The surface we are looking at pairs a helix bearing acidic side chains with an exposed strand and its hydrophobic neighbours. It belongs to a DUF3052 family protein from Actinomycetes, and the binder covering it is an antibody Fv.

Here is the target: MVAFHREYARLAGEAAGLVEDLADHAALWIAWPRRAAGHVSDITENGLREVFLPLGVVDVKVAALGEDWSGLKFVRRKENRTENRKENRTENQKEKRRS

And the starting binder: VH: EVQLVESGGGLVQPGGSLRLSCAASGFTVSNRLMNWVRQAPGKGLEWVGEIEAKLPKSTTHYAESVKGRFTISRDDSKNSLYLQMNSLKTEDTAVYYCARIRSPFVIVSDGNYGEDPWGQGTTVTVSS VL: DIVMTQTPLSLSVTPGQPASISCKSSQSLELIPGYSSLNWVLQKPGQSPQRLIYEASKRDSGVPDRFSGSGSGTDFTLKISRVEAEDVGVYYCMQTRSYLTFGQGTKLEIK

Here is the predicted structure of the unmutated complex.
């Protein structure tokens, strides 16, 4: 999933929804205008962390996404995945039989 | 399952007021950009306004035709969206929808991601 | 404000025949190269609107492949290769680049 943003306020307003829709093992890339290509934006790498880290994801990679965009890759923390938050009951009994 | 259900429509005289409600289930309203869209009888769809997600700051924006008369709000404890309509005009007669419409700034690289749910609509008639 | 102009406003089609609907925007809807914030929405009789096409050309889940969207910038087209009875309703183009603006709608009927 890739979200392209030019303005910090709109990004911040959508962040919680993006994380809510993010599948537990999927990656969320946030793209913003690349300053090395001469673009101007009020979005910064640290601004993205301020927005997304409190939502239960962590940044794992910074990359250019083509010539015009910078990207920061987020993934959901293991402890915040739906399967780990809801039910911890009795799910490993079957796996012991494979050995 | 994601659902939106509007209520509060009815008959009102010009200059009157009415409050519409939109109850949401299957997602958290305060996390989302939410919209009101209306449709006058026999006419097309017209955007009314939006309310941004709660964090970091919730702001509202309105179509010029309703600015100053309509106010969008939400109640997080009830997971509900509201449209307060004041100084109603006959031109405000329409079916009113609440909708969660995905931002254009989200590009899905591996297929369709998420829905644009709309409610069933509630009818407002402004007539003498 | 971004104005959306849709043509035709009404279309009567024999089942099995193609249909084509045009949508033009007053400003470019391109966010990045190859990505335009243009959606096609269908409102079937007595129903709420539902999205068919997003990003100008991508079909929503469950939308038959007889529906196709094309175009970029300011000029967009929705095509139905073979119209079926279930396709009746009003089709809107909707831009999401700056708030929401809709075309006037195209009413599709079966002859």
């Amino acid at each position: 999933m890739v979200a392209f943003h030019r303005e910090y306020a709109r990004l911040a307003g959508e962040a919680a929804g993006l994380v809510e829709d993010l599948a537990d093992h999927a990656a969320l890339w946030i793209a913003w205008p690349r300053r090395a290509a001469g673009h101007v934006s009020d979005i910064t790498e640290n601004g993205l962390r301020e927005v997304f880290l409190p939502l239960g994801v962590v940044d794992v990679k910074v990359a250019a996404l083509g010539e015009d965009w910078s990207g920061l890759k987020f993934v959901r923390r293991k402890e915040n995945r739906t399967e780990n938050r809801k039910e911890n009951r009795t799910e490993n009994q079957k796996e012991k039989r494979r050995s | 399952e994601v659902q939106l259900v509007e209520s509060g429509g009815g008959l009102v005289q010009p200059g009157g007021s009415l409050r519409l409600s939109c109850a949401a289930s299957g997602f958290t309203v305060s996390n989302r950009l939410m919209n009101w869209v209306r449709q006058a009888p026999g006419k097309g769809l017209e955007w009314v306004g939006e309310i941004e997600a709660k964090l970091p700051k919730s702001t509202t924006h309105y179509a010029e035709s309703v600015k100053g008369r309509f106010t969008i709000s939400r109640d997080d404890s009830k997971n509900s969206l509201y449209l307060q309509m004041n100084s109603l005009k006959t031109e405000d007669t329409a079916v009113y929808y609440c909708a969660r419409i995905r931002s254009p700034f989200v590009i899905v690289s591996d297929g369709n991601y998420g829905e644009d749910p709309w409610g069933q609509g509630t009818t407002v008639t402004v007539s003498s | 404000d971004i104005v959306m102009t849709q043509t035709p406003l009404s279309l009567s089609v024999t089942p099995g025949q193609p249909a084509s609907i045009s949508c033009k925007s007053s400003q470019s809807l391109e966010l990045i190269p190859g990505y335009s914030s243009l959606n096609w929405v269908l409102q079937k009789p007595g129903q709420s609107p539902q999205r068919l096409i997003y990003e100008a050309s991508k079909r929503d889940s469950g939308v038959p492949d007889r529906f196709s969207g094309s175009g970029s910038g300011t000029d967009f087209t929705l095509k139905i290769s073979r119209v079926e009875a279930e396709d009746v309703g009003v089709y809107y183009c909707m831009q999401t680049r700056s708030y929401l603006t809709f075309g006037q709608g195209t009413k599709l009927e079966i002859k």

Every structure and binding verdict here comes from computation, with nothing measured. Numbering runs sequentially along each chain. I label binder residues heavy or light; unlabelled ones are the target's.

At the outset, the first heavy-chain loop meets Glu20 and Asp21 on the helix, the third pairs its backbone with Val2 and Phe4 on the strand, and the first light-chain loop covers Phe4 and Trp69. Each step mutates the best design so far, which I call the reference.

## Step 1: Heavy 27 and 103

With tyrosine in place of heavy Phe27 and aspartate in place of heavy Ser103, predicted affinity falls. The phenylalanine grazes Glu20 and the serine rests against Glu14, but the variant cannot be placed reliably. An acid beside Glu14 may be repelled.

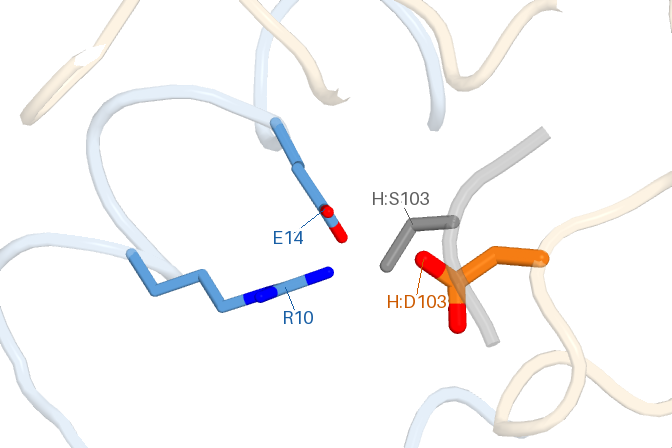
Aspartate (orange) in place of heavy Ser103 (gray), with target Arg10 and Glu14 (blue). Only one of the repeated predictions is pictured each time, with dashes for its possible hydrogen bonds; the text goes by what most predictions agree on, which may be fewer bonds.

## Step 2: Heavy 32 and 53

Per the model, lysine in place of heavy Arg32 plus methionine in place of heavy Ala53 probably impairs recognition severely. The arginine lies against Gly17 and forms salt bridges with Glu20 and Asp21; the alanine brushes Gly13. No trustworthy complex emerges. Lysine may not span those acids, and methionine may crowd the helix.

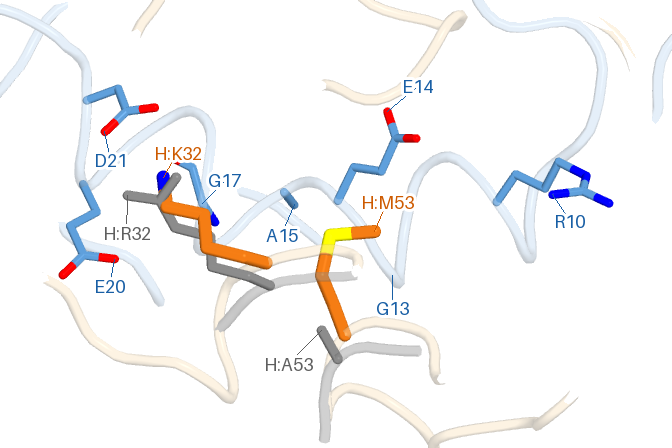
Heavy Lys32 and Met53 overlaid on the reference pose, with target Gly13, Gly17, Glu20 and Asp21.

## Step 3: Heavy 106 and 109

The variant with aspartate in place of heavy Val106 and isoleucine in place of heavy Ser109 loses much of its predicted affinity. The valine nestles against Met1 and Leu18, while the serine skims Met1 and Val2. The new arrangement is uncertain, but burying a charge in that greasy patch is probably costly.

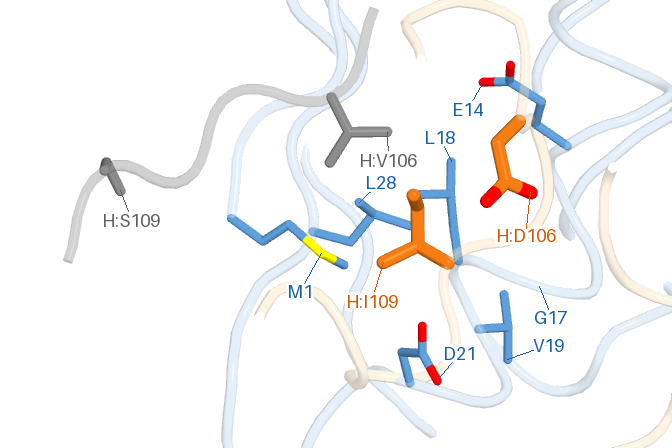
Heavy Asp106 and Ile109 overlaid on the reference pose, with target Met1, Leu18 and Asp21.

## Step 4: Heavy 53 and 113

With valine in place of heavy Ala53 and serine in place of heavy Tyr113, computed affinity drops, and the docking becomes unclear. Serine may be too short to cover Met1 and Asp21 as the tyrosine does, or valine too bulky beside Gly13.

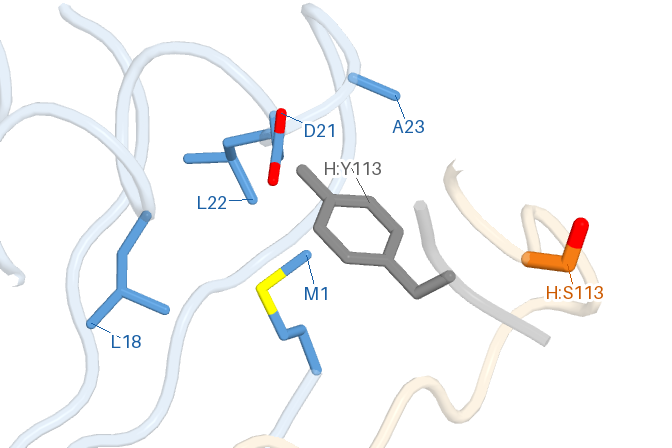
Serine in place of heavy Tyr113, with target Met1, Leu18 and Asp21.

## Step 5: Heavy 32 and 109

Lysine in place of heavy Arg32, now with asparagine in place of heavy Ser109, is predicted to impair recognition. There is no dependable structure to inspect. Both lysine variants suffer, suggesting that Glu20 and Asp21 prefer arginine's broad, forked tip, though neither isolates that mutation.

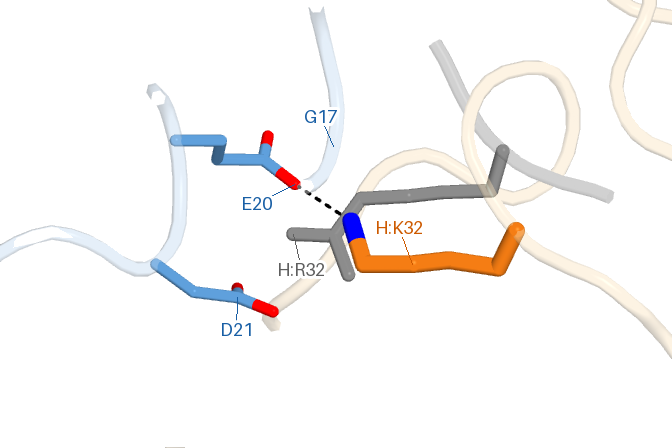
Lysine in place of heavy Arg32, with target Gly17, Glu20 and Asp21.

## Step 6: Heavy 105 and 110

The variant with tyrosine in place of heavy Phe105 and glycine in place of heavy Asp110 gains predicted affinity. Tyrosine keeps the backbone hydrogen bond to Phe4 and the packing against Phe4 and Arg10, and adds His5, although heavy Tyr113 leaves Met1. Heavy position 110 has no lasting contact either way, but glycine might relax the loop. Both mutations enter the reference.

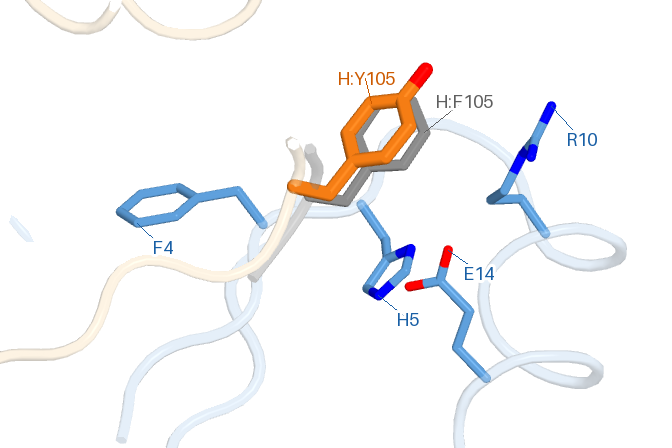
Tyrosine in place of heavy Phe105, with target Phe4, His5 and Arg10.

## Step 7: Heavy 103 and 105

With leucine in place of heavy Ser103 and alanine in place of heavy Tyr105, modelled affinity falls. The serine's hydrogen bond to Glu14 gives way to a glancing touch on Arg10, and alanine holds none of the tyrosine's contacts. The binder shifts, and heavy Ile107 comes off Phe4. The loop seems to lose its anchorage.

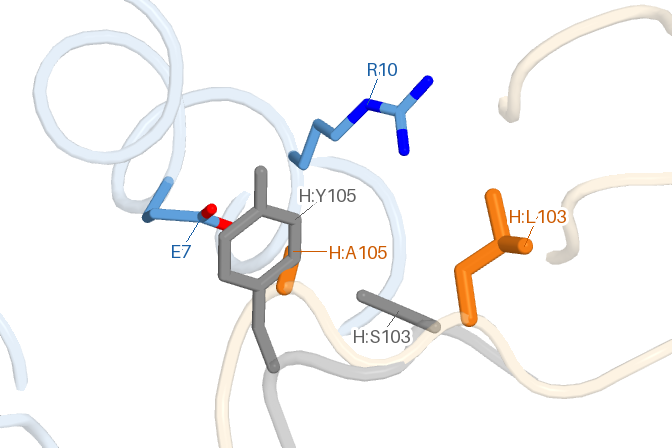
Heavy Leu103 and Ala105, with target Glu7 and Arg10 and the reference overlaid on the new pose.

## Step 8: Heavy 53 and 105

Per the model, glycine in place of heavy Ala53 plus serine in place of heavy Tyr105 probably leaves recognition intact. Contact with Gly13 loosens. Serine keeps the backbone bond to Phe4 and still meets His5, but gives up the ring's other packing. New salt bridges from heavy Glu50 and heavy Glu52 to Arg10 may compensate. The reference stands.

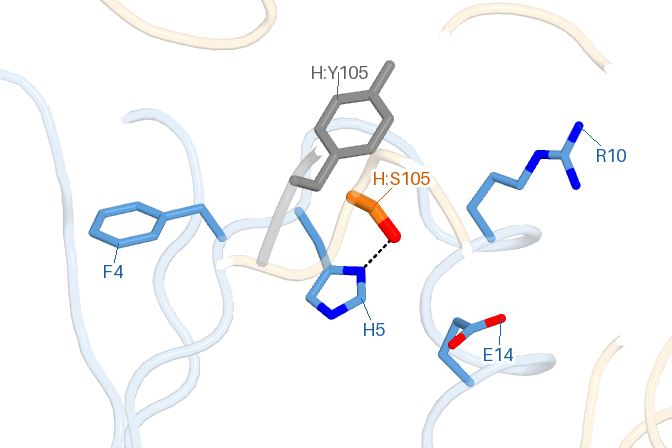
Serine in place of heavy Tyr105, with target Phe4, His5 and Arg10.

## Step 9: Heavy 32 and 103

The variant with isoleucine in place of both heavy Arg32 and heavy Ser103 loses predicted affinity sharply. Its placement is unresolved, but the chemistry suggests why: hydrocarbon can neither form salt bridges with Glu20 and Asp21 nor hydrogen-bond to Glu14.

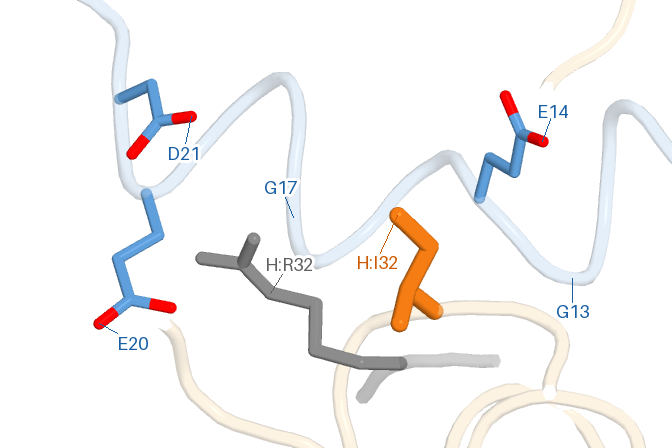
Isoleucine in place of heavy Arg32, with target Gly17, Glu20 and Asp21.

## Step 10: Heavy 106 and light 32

With leucine in place of heavy Val106 and aspartate in place of light Ile32, expected affinity stays about where it was. Leucine leaves Leu18 and only grazes Val2 and Ala3. Aspartate trades Phe4 for Trp69 and a salt bridge to Arg6, while heavy Tyr105 gains Glu14 but loses its backbone bond to Phe4. These changes apparently cancel, and neither mutation is kept.

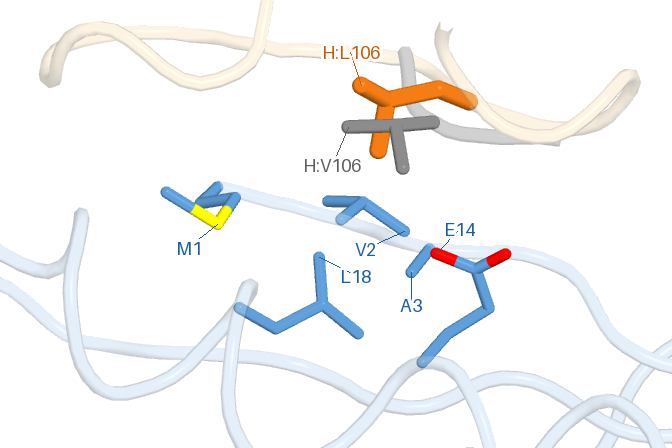
Leucine in place of heavy Val106, with target Val2, Ala3 and Leu18.

## Step 11: Heavy 32 and 107

Valine in place of heavy Arg32 with tyrosine in place of heavy Ile107 is predicted to impair recognition greatly, and gives no convincing complex. Valine cannot supply the arginine's salt bridges. Tyrosine may also fit poorly where the isoleucine lies against Phe4 and pairs with Val2's backbone.

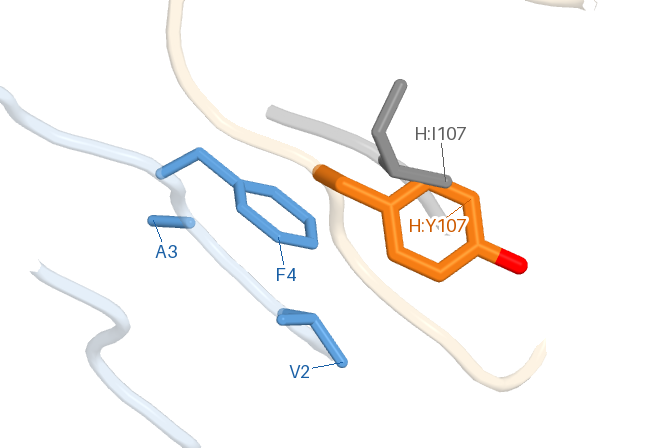
Heavy Tyr107 overlaid on the reference pose, with target Val2, Ala3 and Phe4.

## Step 12: Heavy 55 and 105

The variant with glutamate in place of heavy Leu55 and glutamine in place of heavy Tyr105 roughly keeps its computed affinity. Glutamate, like leucine, skims Ala12 and Gly13. Glutamine swaps the tyrosine's hold for faint contact with Ala3, His5 and Leu18. Heavy Ile107 loses its bond to Val2, while heavy Ser103 settles against Glu14. The contacts do not explain this tolerance, and the reference stays.

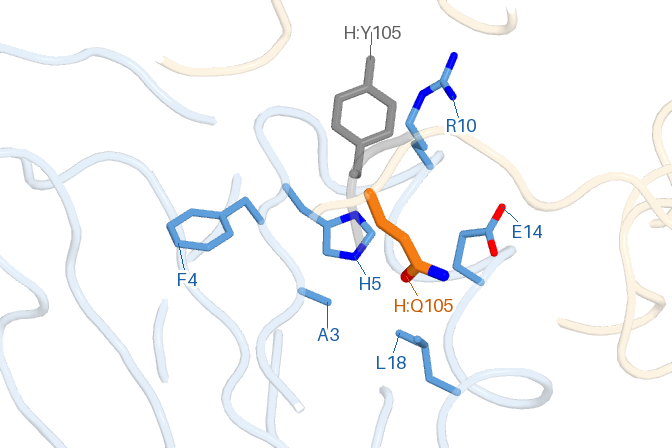
Glutamine in place of heavy Tyr105, with target Ala3, His5 and Leu18.

## Step 13: Heavy 27 and 107

With histidine in place of heavy Phe27 and valine in place of heavy Ile107, predicted affinity falls. Histidine, like phenylalanine, only brushes Glu20. Valine keeps the backbone bond to Val2 but leans on that residue instead of Phe4, perhaps for lack of reach. The helix contacts also rearrange: heavy Thr28 loses its backbone bond to Glu20 and heavy Arg32 leaves Gly17, while heavy Glu52 pairs with Arg10.

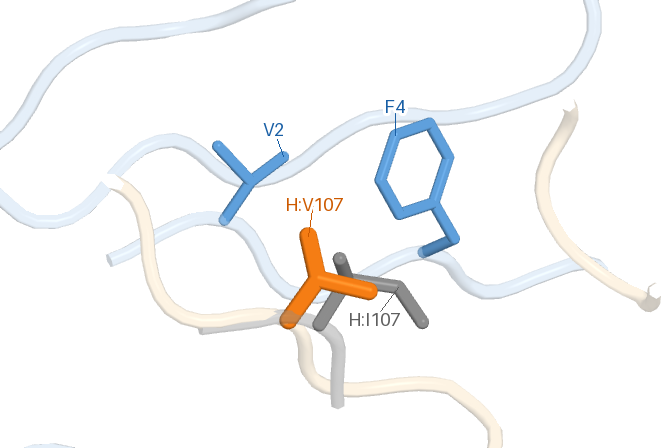
Valine in place of heavy Ile107, with target Val2 and Phe4.

## Step 14: Heavy 31 and 103

Per the model, isoleucine in place of heavy Asn31 plus lysine in place of heavy Ser103 probably weakens recognition. The asparagine sits against Ala16 and hydrogen-bonds to Glu20, a bond isoleucine's side chain cannot make. Lysine might complement Glu14 yet be too long; the modelled geometry is too doubtful to tell.

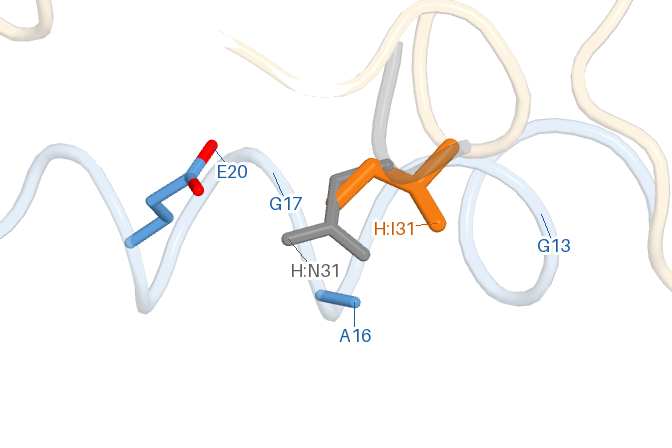
Isoleucine in place of heavy Asn31, with target Ala16, Gly17 and Glu20.

## Step 15: Light 32 and 37

The variant with phenylalanine in place of light Ile32 and alanine in place of light Ser37 gains modelled affinity. In the reference the isoleucine reaches only Phe4; phenylalanine adds Trp69, plausibly suiting this aromatic patch. Light position 37 makes no persistent contact before or after, and heavy Arg102 loses its salt bridge to Asp21. We carry both mutations forward.

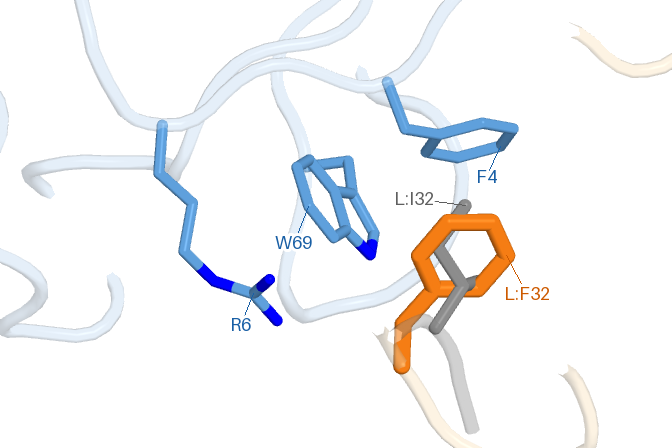
Phenylalanine in place of light Ile32, with target Phe4, Arg6 and Trp69.

## Step 16: Heavy 103 and 105

With leucine in place of heavy Ser103 and phenylalanine in place of heavy Tyr105, predicted affinity plunges. The binder docks differently: leucine presses against Arg10 and Glu14 without the serine's hydrogen bond, and phenylalanine abandons Phe4 for Glu7 and the backbone of Ala31. Since the starting design accommodates that phenylalanine, leucine is the likelier cause.

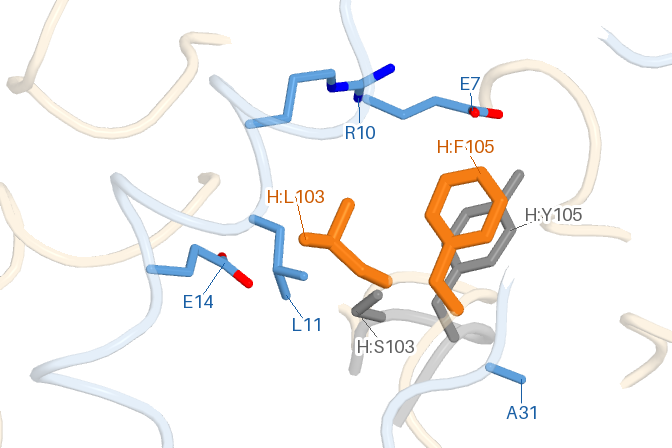
Heavy Leu103 and Phe105, with target Glu7, Arg10, Glu14 and Ala31 and the reference overlaid on the new pose.

## Step 17: Heavy 105 and 110

Per the model, histidine in place of heavy Tyr105 plus aspartate in place of heavy Gly110 probably enhances recognition. Histidine preserves the backbone pairing with Phe4 and the packing against His5 and Arg10, and adds a hydrogen bond to Phe4's backbone. That may explain the gain, though the restored aspartate, like the glycine lacking a stable contact, could act indirectly. Both are kept.

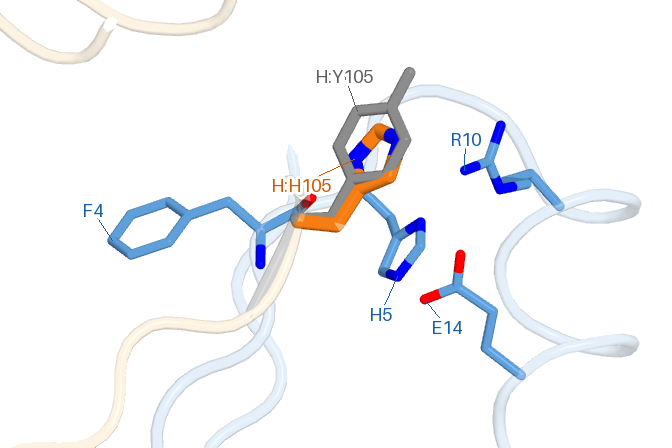
Histidine in place of heavy Tyr105, with target Phe4, His5 and Arg10.

## What this target wants

That last variant is the best overall: VH: EVQLVESGGGLVQPGGSLRLSCAASGFTVSNRLMNWVRQAPGKGLEWVGEIEAKLPKSTTHYAESVKGRFTISRDDSKNSLYLQMNSLKTEDTAVYYCARIRSPHVIVSDGNYGEDPWGQGTTVTVSS VL: DIVMTQTPLSLSVTPGQPASISCKSSQSLELFPGYSALNWVLQKPGQSPQRLIYEASKRDSGVPDRFSGSGSGTDFTLKISRVEAEDVGVYYCMQTRSYLTFGQGTKLEIK

It differs from the start by heavy His105, light Phe32 and light Ala37. Its predicted binding is far better, with moderate confidence in the interface.

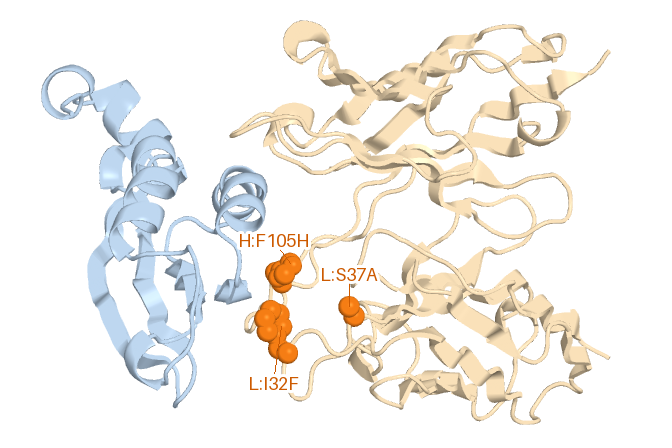
The final complex, with the target pale blue, the binder pale orange and side chains that differ from the start as orange spheres.

Because the mutations come in pairs, our lessons are inferences. Along the helix, the predictions favor polar partners for the acids: heavy Arg32 for Glu20 and Asp21, heavy Thr28 and heavy Asn31 for Glu20, and the small heavy Ser103 for Glu14.

Along the strand, they favor backbone pairing through heavy positions 105 and 107, hydrophobic side chains at heavy 106 and 107, and an aromatic ring at light 32 against Phe4 and Trp69. Heavy 105 accepts several polar side chains, with histidine in the best design.

They argue against replacing heavy Arg32, even with lysine, against bulk or charge at heavy 103, and against an acid at heavy 106. Enlarging heavy Ala53 or resizing heavy Ile107 also looks unfavorable.